# Fitting an antibody to a charged face of a RimI-like acetylase

This site on the Pseudomonas ribosomal protein S18 acetylase RimI-like enzyme posed a charge-matching problem. Carboxylates lay among arginines and exposed hydrophobic side chains, and burying a charge costs hydration that a new partner must repay. All structures and binding effects here were predicted, not measured, and may be mistaken.

Target: MQTIRRAELQDAEYITALVTEAYTPYIARIGQKPAPMLEDYRQVLQDNETFVLTDSEEVVGVLVMSPEDTELLLVNVAVSARHKGKGLGKVLMTFCEEHARGKGLAAVRLYTHERMTENIEIYKKLGYLETHRATEDGFARVFMRKAL

Starting antibody Fv: VH: EVQLQESGPSLVKPSQTLSLTCSVTGDSIRSKRRSWIRKFPGNKLEYMGYIDVLLETYYHPSLKSRISITRDTSKNQYYLQLNSVTTEDTATYYCARHGGPYWGQGTSVTVSS VL: DIVLTQSPATLSVTPGDSVSLSCRASQSVGDRLHWYQQKSHESPRLLIKYATTRASGIPSRFSGSGSGTDFTLSINSVETEDFGMYFCQQVYSKLRTFGGGTKLEIK

Computed backbone of the complex, before any changes:
């Protein structure tokens, strides 16, 4: 039984483990640890609107969002490696966009590394358009936006 | 705990460039919008602009031709540069973070010959 | 520019009094309005975010109300540490603006 619920402080260790697992395979491709692996998830929960996707009480996905003026920033979305290929990323993205609409926000913004080409293609199929690119701390990022 | 601290000169001559640094501890500056605000003599507050998570900047229209806000995530610092200052730029300058009560202590800057 | 007009400019009260401070916007800002307190020689302190939500650690005697163009900060039973300047700020537009402030002073 799959449920999306607001994350609680006791979820922080499970979110950390999930994010570490989900991003570890990309270290070699990117050349350094992706930024989500470096976050303190207790602090992330205090600063952001964070949700978890559970399957029979197991945390299998995480969604971190931050309202920014009239737009919603998608800070992070991750699905456990064991559950990839089951459409759970799209479930989380649909929730993110409906969350933004429910708050009367005009758009969703995000970024991903340019070498994460599968993510870029997924976002394009979901209606996101590239707005700009930038490099910071050795991360070559693609920034995208979807008007709601 | 998130803390912000402004540093830079307290006195700048007219026509010069004012350069201020905001040093941050307790979080990473890549995670939230970072702003500069100033308070003029007479208690008027002015939002000067920001740099956000997406590396986009926004500047007050009256400052747009002479302001720059940048960041250096490796030092966990962000910066204000204000060119061609006049005595009307005399103010207390604050750095601030979006999403909380996090303001620096403020640094007083006088523009005088 | 979205102009915020605060009234009164000065409010002289005795500790224990209850007060209301007004902030009026020149156009609707929805609920995108924050309230700050600033005491002499201190940085602004966030009291109320998004018109009605108390910031963490803010005493319950502070409350916010309103939406659109008319906003009120209420202080129930003013305490001696409450004296100082109060500012509203709209965060609806990228060009954020502040009101001119209300000085709360001891009578």
């Amino acid at each position: 039984m799959q449920t999306i619920r607001r994350a609680e402080l006791q979820d922080a260790e499970y979110i950390t483990a999930l994010v570490t697992e989900a991003y570890t395979p990309y270290i070699a491709r990117i050349g350094q640890k992706p930024a989500p692996m470096l976050e303190d998830y207790r602090q992330v929960l205090q600063d952001n609107e964070t949700f978890v996707l559970t399957d029979s009480e197991e945390v299998v996905g995480v969604l971190v969002m931050s309202p920014e003026d009239t737009e919603l920033l998608l800070v992070n979305v991750a699905v456990s490696a064991r559950h990839k290929g089951k459409g759970l990323g799209k479930v989380l993205m649909t929730f993110c966009e409906e969350h933004a609409r429910g708050k009367g926000l005009a758009a969703v913004r995000l970024y991903t590394h340019e070498r994460m080409t599968e993510n870029i293609e997924i976002y394009k199929k979901l209606g996101y358009l590239e707005t700009h690119r930038a490099t910071e701390d050795g991360f070559a990022r693609v920034f995208m936006r979807k008007a709601l | 705990e998130v803390q912000l601290q402004e540093s830079g000169p307290s006195l700048v001559k007219p026509s010069q460039t004012l350069s201020l640094t905001c040093s941050v501890t307790g979080d990473s500056i890549r995670s939230k919008r970072r702003s500069w605000i100033r308070k003029f003599p007479g208690n008027k507050l002015e939002y000067m602009g920001y740099i956000d998570v997406l590396l986009e900047t926004y500047y007050h229209p009256s400052l747009k031709s002479r302001i720059s806000i940048t960041r250096d995530t490796s030092k966990n610092q962000y910066y204000l540069q204000l060119n061609s200052v006049t005595t009307e730029d005399t103010a207390t300058y604050y750095c601030a973070r979006h999403g909380g009560p996090y303001w620096g202590q403020g640094t007083s800057v006088t523009v005088s010959s | 520019d979205i102009v915020l007009t605060q009234s009164p400019a000065t409010l002289s009260v005795t500790p224990g009094d209850s007060v209301s401070l007004s902030c009026r916007a020149s156009q609707s800002v929805g609920d995108r309005l924050h309230w700050y307190q600033q005491k002499s020689h201190e940085s602004p302190r966030l009291l109320i975010k998004y018109a009605t939500t108390r910031a963490s650690g803010i005493p319950s005697r502070f409350s916010g109300s309103g939406s659109g163009t008319d906003f009120t900060l209420s202080i129930n039973s003013v305490e001696t540490e409450d004296f100082g300047m109060y500012f509203c700020q709209q965060v609806y537009s990228k060009l954020r603006t502040f009101g001119g402030g209300t000085k709360l002073e001891i009578k």

Numbering runs sequentially along each chain. The parent means the best design so far.

## The binder's loops and the target's charges

Round 1 introduced heavy-chain K32->R + R33->L with light-chain Y92->N, and the target was predicted to find this a far looser partner. In CDR-H1, K32 had hydrogen-bonded to target D47, N48 and S66, while R33 had salt-bridged target E68 and D69. Leucine cannot form those bridges, a plausible cost, although the variant could not be placed reliably. The parent stayed.

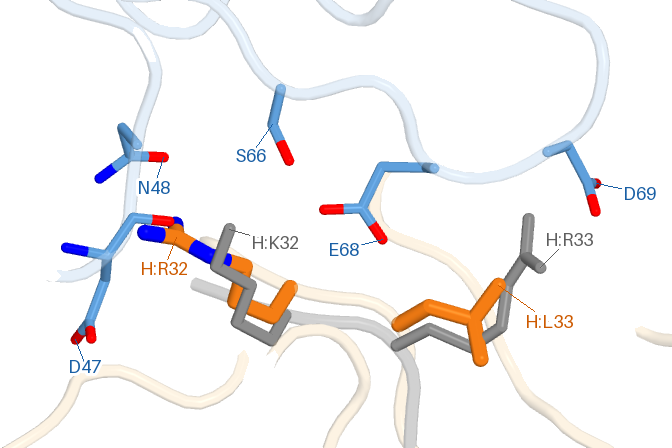
Heavy-chain K32->R + R33->L by target D47, N48, S66, E68 and D69, with old side chains gray, new ones orange and target residues blue. The close-ups each come from a single predicted structure, whose polar contacts are dashed; a bond that most other predictions lack is treated as absent in the text.

Round 2 assessed heavy-chain Y50->R + E56->D with light-chain R32->Q, and modelled binding was far weaker than the parent's. E56, in CDR-H2, had paired with target R109, and light-chain R32 had hydrogen-bonded to the target's D69 backbone. Shorter side chains may have fallen short of both, but the discarded variant gave no dependable geometry.

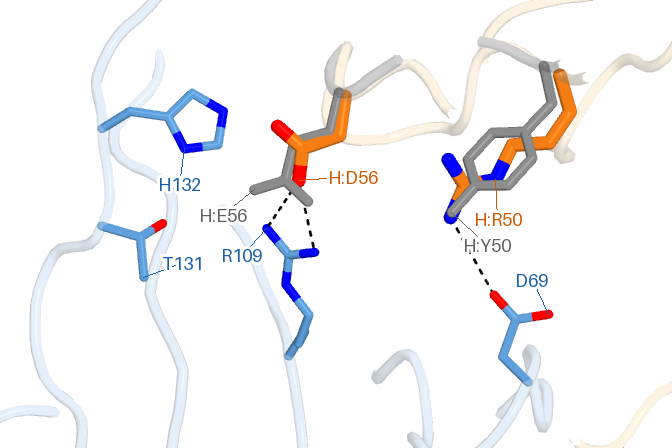
Heavy-chain Y50->R + E56->D by target D69, R109 and H132.

With heavy-chain R30->H + K32->H + R33->N + H98->Y present in round 3, the predicted hold loosened greatly. CDR-H1 gave up three positive charges, including the partners of target D137, E68 and D69. That probably suited this acidic surface poorly. No clear binding mode emerged, and nothing was kept.

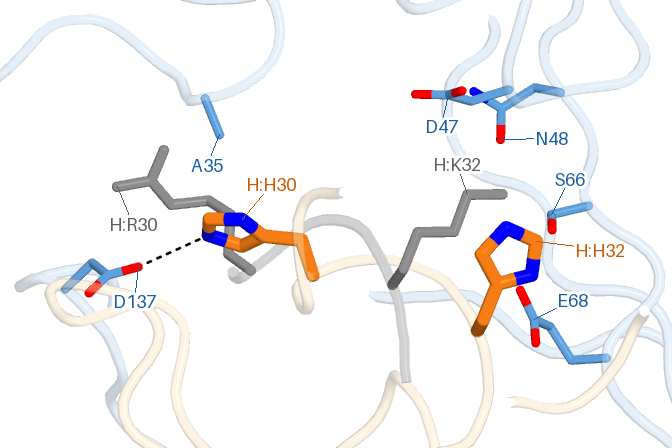
Heavy-chain R30->H + K32->H by target D47, N48, S66 and D137.

For round 4's heavy-chain K32->R + L54->Q with light-chain K94->S + R96->A, computed affinity fell. Heavy-chain R32 retained only the lysine's bond to target N48. Heavy-chain Q54 hydrogen-bonded to target R109, which switched its salt bridge from heavy-chain E56 to D52. In CDR-L3, S94 gained a hydrogen bond to target D69 while A96 lost the salt bridge there, perhaps a poor exchange. The parent remained.

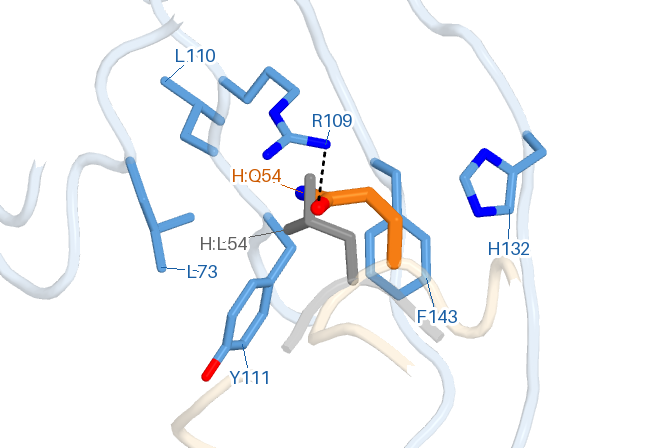
Heavy-chain L54->Q by target L73, R109, H132 and F143.

Engineering in heavy-chain R30->Y + Y50->F + L54->K with light-chain R32->S made a much looser predicted partner in round 5. Heavy-chain L54 had rested against target L73, R109 and F143, so lysine may have met repulsion from that arginine. Target D137 also lost its arginine partner. The variant's placement was uncertain, and it was dropped.

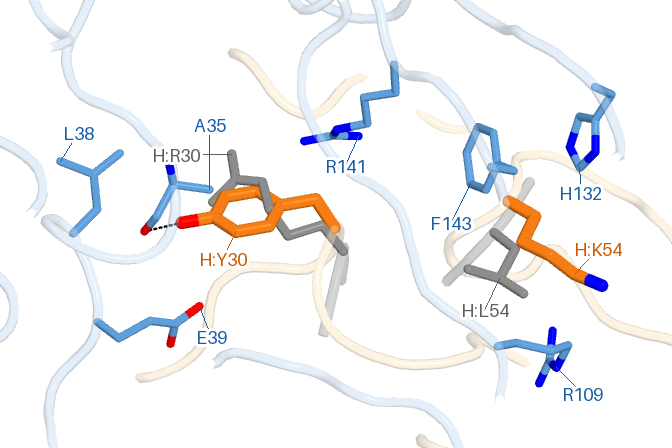
Heavy-chain R30->Y + L54->K by target A35, R109, R141 and F143.

Round 6 tested heavy-chain S31->N + R34->W with light-chain R32->M + R96->K, whose computed binding was far weaker. Neither heavy-chain residue had touched the target consistently, whereas both light-chain arginines had engaged target D69. Methionine lacks arginine's hydrogen-bond donors, but without a trustworthy complex the cause stayed open. The set was discarded.

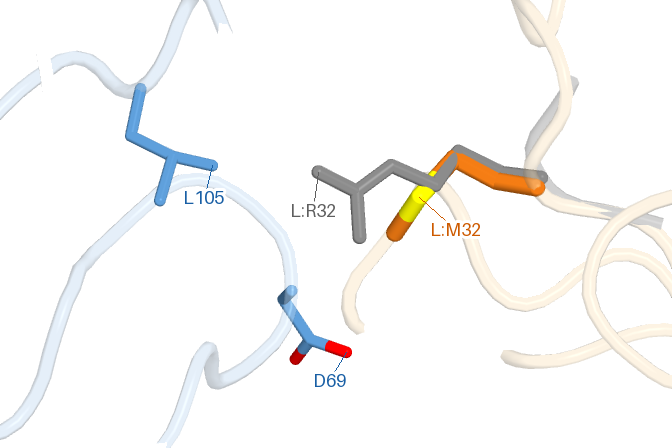
Light-chain R32->M by target D69 and L105, with the variant overlaid on the parent's pose.

## CDR-H3, CDR-L3 and neighbouring loops

Once heavy-chain K32->Y + E56->D + H98->M were present in round 7, the modelled grip slackened sharply. H98, in CDR-H3, had only grazed target P67 and E68, so the other two positions had more to lose: a hydrogen-bond network and a salt bridge. No reliable structure could confirm such losses, and the parent stood.

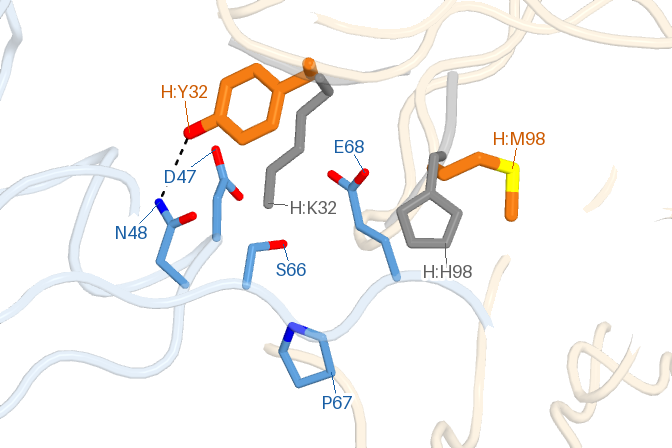
Heavy-chain K32->Y + H98->M by target D47, N48, S66, P67 and E68.

For round 8's heavy-chain Y50->S + H98->M with light-chain R96->W, predicted affinity dropped steeply. Heavy-chain S50 made no lasting contact, and M98 merely brushed target P67, E68 and D69. Light-chain W96 offered target D69 a neutral hydrogen bond in place of a salt bridge, suggesting that charge mattered there. None was retained.

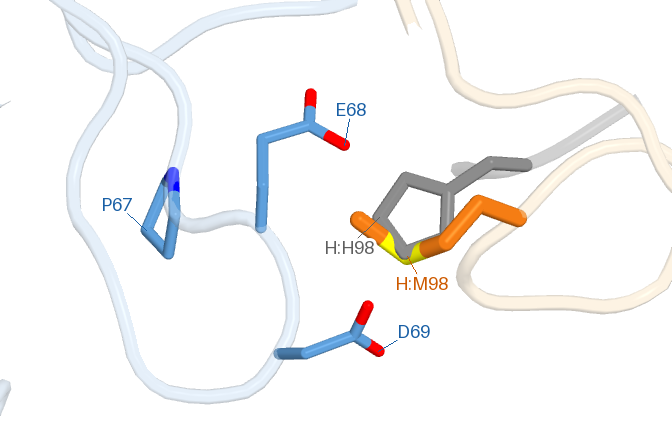
Heavy-chain H98->M by target P67, E68 and D69.

Given heavy-chain R30->K + E56->Y with light-chain Y92->F in round 9, the target was expected to find a far looser partner. Lysine preserved the charge facing target D137 but not arginine's forked geometry, and tyrosine could not salt-bridge target R109. Either might have mattered, since the complex was poorly defined. The parent was kept.

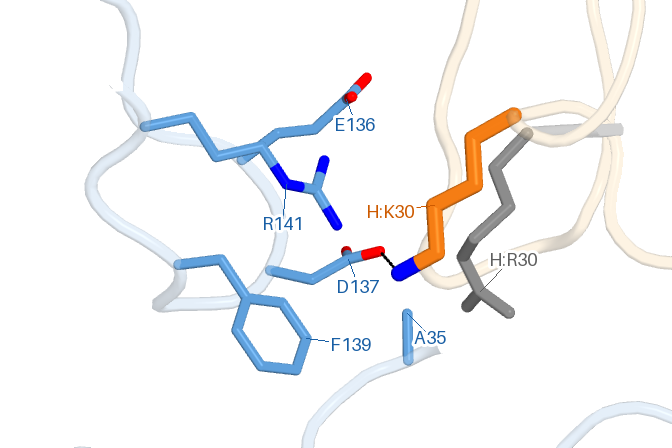
Heavy-chain R30->K by target E136, D137, F139 and R141.

Round 10 examined heavy-chain K32->D + E56->D with light-chain R96->Y, and predicted binding was much weaker. An acid replaced the lysine beside target D47, and target D69 lost a positive partner. Repulsion was a reasonable suspect, though no convincing pose was found. The starting design remained the parent.

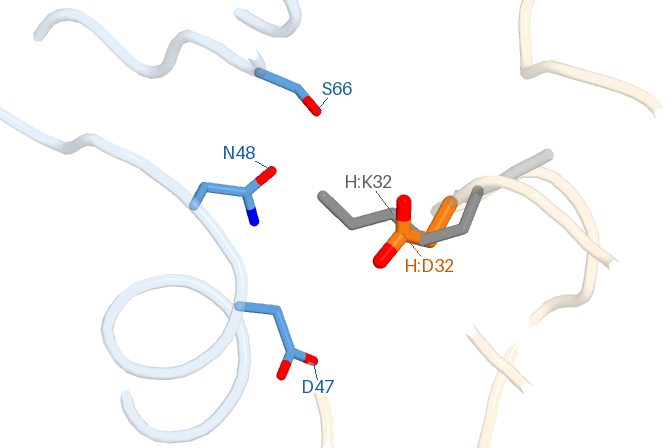
Heavy-chain K32->D by target D47, N48 and S66.

## The edge of CDR-H1

With heavy-chain S28->F + H98->M + P101->R present in round 11, the predicted hold tightened, making this the new parent. Where serine had lacked a stable contact, heavy-chain F28 lay against target L38 and E39. Heavy-chain M98 leaned on target E68, while R101 found no consistent partner. Added buried surface and positive charge may both have helped, but their contributions could not be separated.

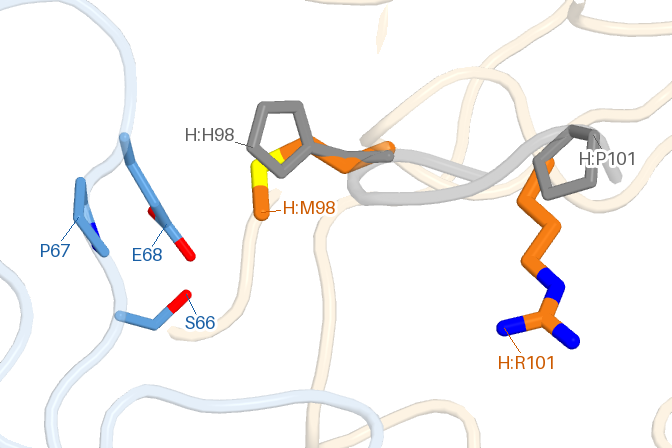
Heavy-chain H98->M + P101->R by target S66, P67 and E68.

For round 12's heavy-chain F28->L + light-chain R32->V, computed affinity fell far below the new parent's. Leucine still reached target L38 but not E39, and valine lost the bond to the target's D69 backbone. Heavy-chain D52 also lost a salt bridge to target R109. Smaller side chains apparently covered the site less well, and both were rejected.

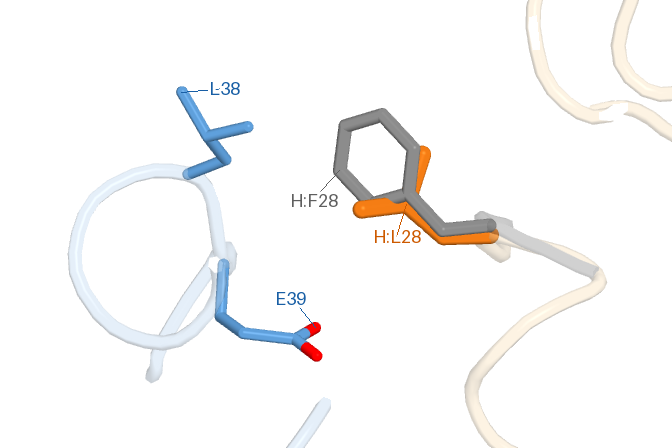
Heavy-chain F28->L by target L38 and E39.

## Around the target's strand arginines

Adding heavy-chain S31->D + L54->E + M98->H with light-chain R96->K in round 13 gave the target a tighter predicted partner, which became the parent. Heavy-chain D31 salt-bridged target R141, despite lying near target E39. Heavy-chain E54 paired with target R109 while still contacting H132 and F143. The restored heavy-chain H98 hydrogen-bonded to the target's P67 backbone, and light-chain K96 kept the bridge to target D69. Matching both target arginines with acids plausibly contributed.

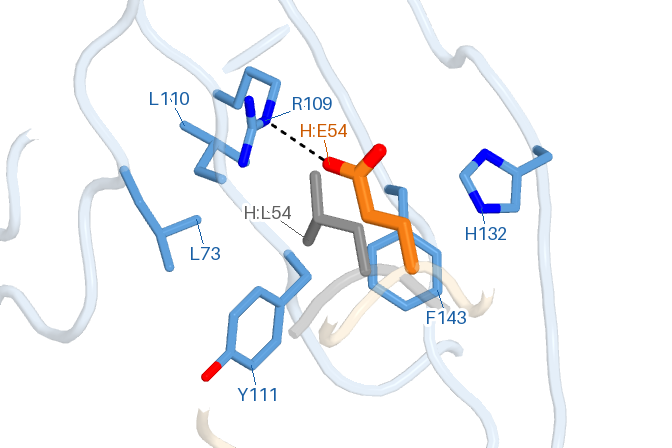
Heavy-chain L54->E by target R109, H132 and F143.

Round 14 assessed heavy-chain E54->D + light-chain Y92->R, and modelled binding was stronger, so both were carried forward. The shorter acid gave up the bridge to target R109 but hydrogen-bonded to target H132 and stayed against F143. Light-chain R92 contacted target T70, as tyrosine had. Heavy-chain D31 escaped target E39 and gained a backbone hydrogen bond to target Y111. That resettling may have helped, since contacts at the mutated positions did not clearly explain the gain.

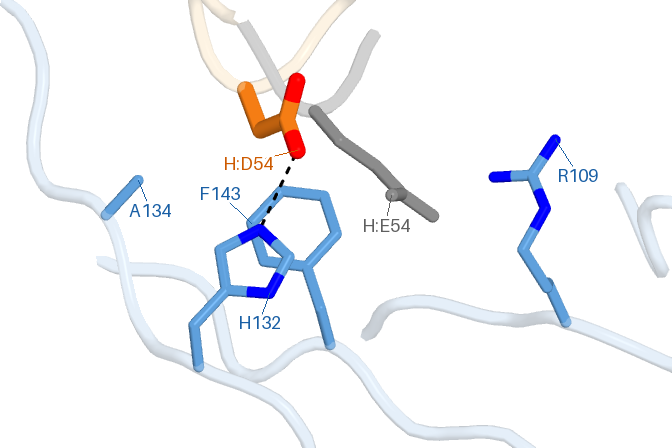
Heavy-chain E54->D by target R109, H132, A134 and F143.

With heavy-chain R30->D + R97->E and light-chain R32->Y present in round 15, the expected hold loosened greatly. Heavy-chain D30 paired with target R141 but approached target E136, and heavy-chain D31 lost its own bridge. The heavy chain also lost the bridges from position 97 to target D47 and from R33 to target E68. Light-chain Y32 contacted target D69, T70 and G104, apparently too little compensation. The set was dropped.

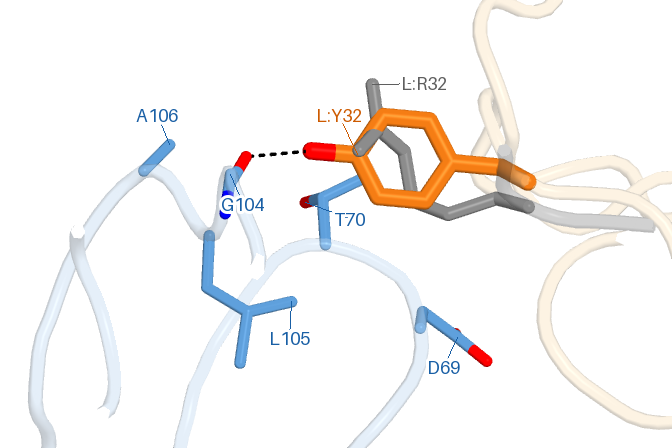
Light-chain R32->Y by target D69, T70 and G104, with the parent overlaid on the variant's pose.

## The whole interface

The best design came from round 14, with far better predicted binding than the start. It carried heavy-chain S28->F + S31->D + L54->D + P101->R and light-chain Y92->R + R96->K.

Final sequence: VH: EVQLQESGPSLVKPSQTLSLTCSVTGDFIRDKRRSWIRKFPGNKLEYMGYIDVDLETYYHPSLKSRISITRDTSKNQYYLQLNSVTTEDTATYYCARHGGRYWGQGTSVTVSS VL: DIVLTQSPATLSVTPGDSVSLSCRASQSVGDRLHWYQQKSHESPRLLIKYATTRASGIPSRFSGSGSGTDFTLSINSVETEDFGMYFCQQVRSKLKTFGGGTKLEIK

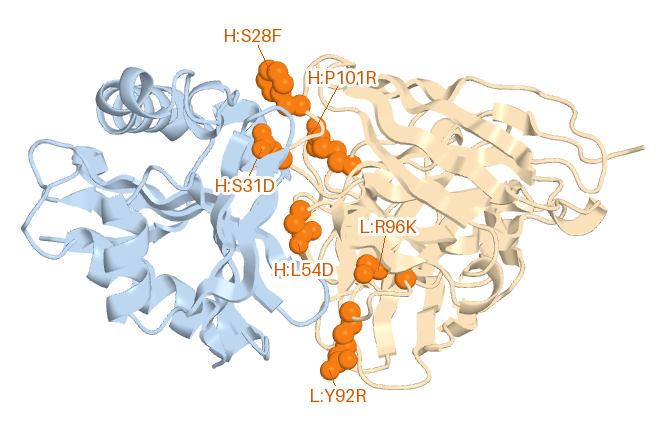
The final complex, with the target pale blue, the binder pale orange and side chains that differ from the start as orange spheres.

The predictions favored positive side chains facing the target's acids: heavy-chain R33 at target E68 and D69, heavy-chain R97 and R101 at target D47, heavy-chain R71 at target E136, and lysine or arginine at light-chain 96 for target D69. Along the strands they favored short acids, with heavy-chain D31 at target R141 and heavy-chain D54 at target H132. Packing came from aromatic heavy-chain F28 on target L38, heavy-chain V53 on target Y111 and F143, and two long arginines, heavy-chain R30 on target F139 and light-chain R32 on target L105.

Because mutations always came in groups, preferences at single positions remained inferences. Within that limit, the predictions argued against replacing those two arginines, neutralizing light-chain 96, stripping CDR-H1 of positive charge, reversing the charge at heavy-chain 97 or putting lysine at heavy-chain 54. They also favored leaving heavy-chain K32 and E56 alone, although the final contacts did not show why.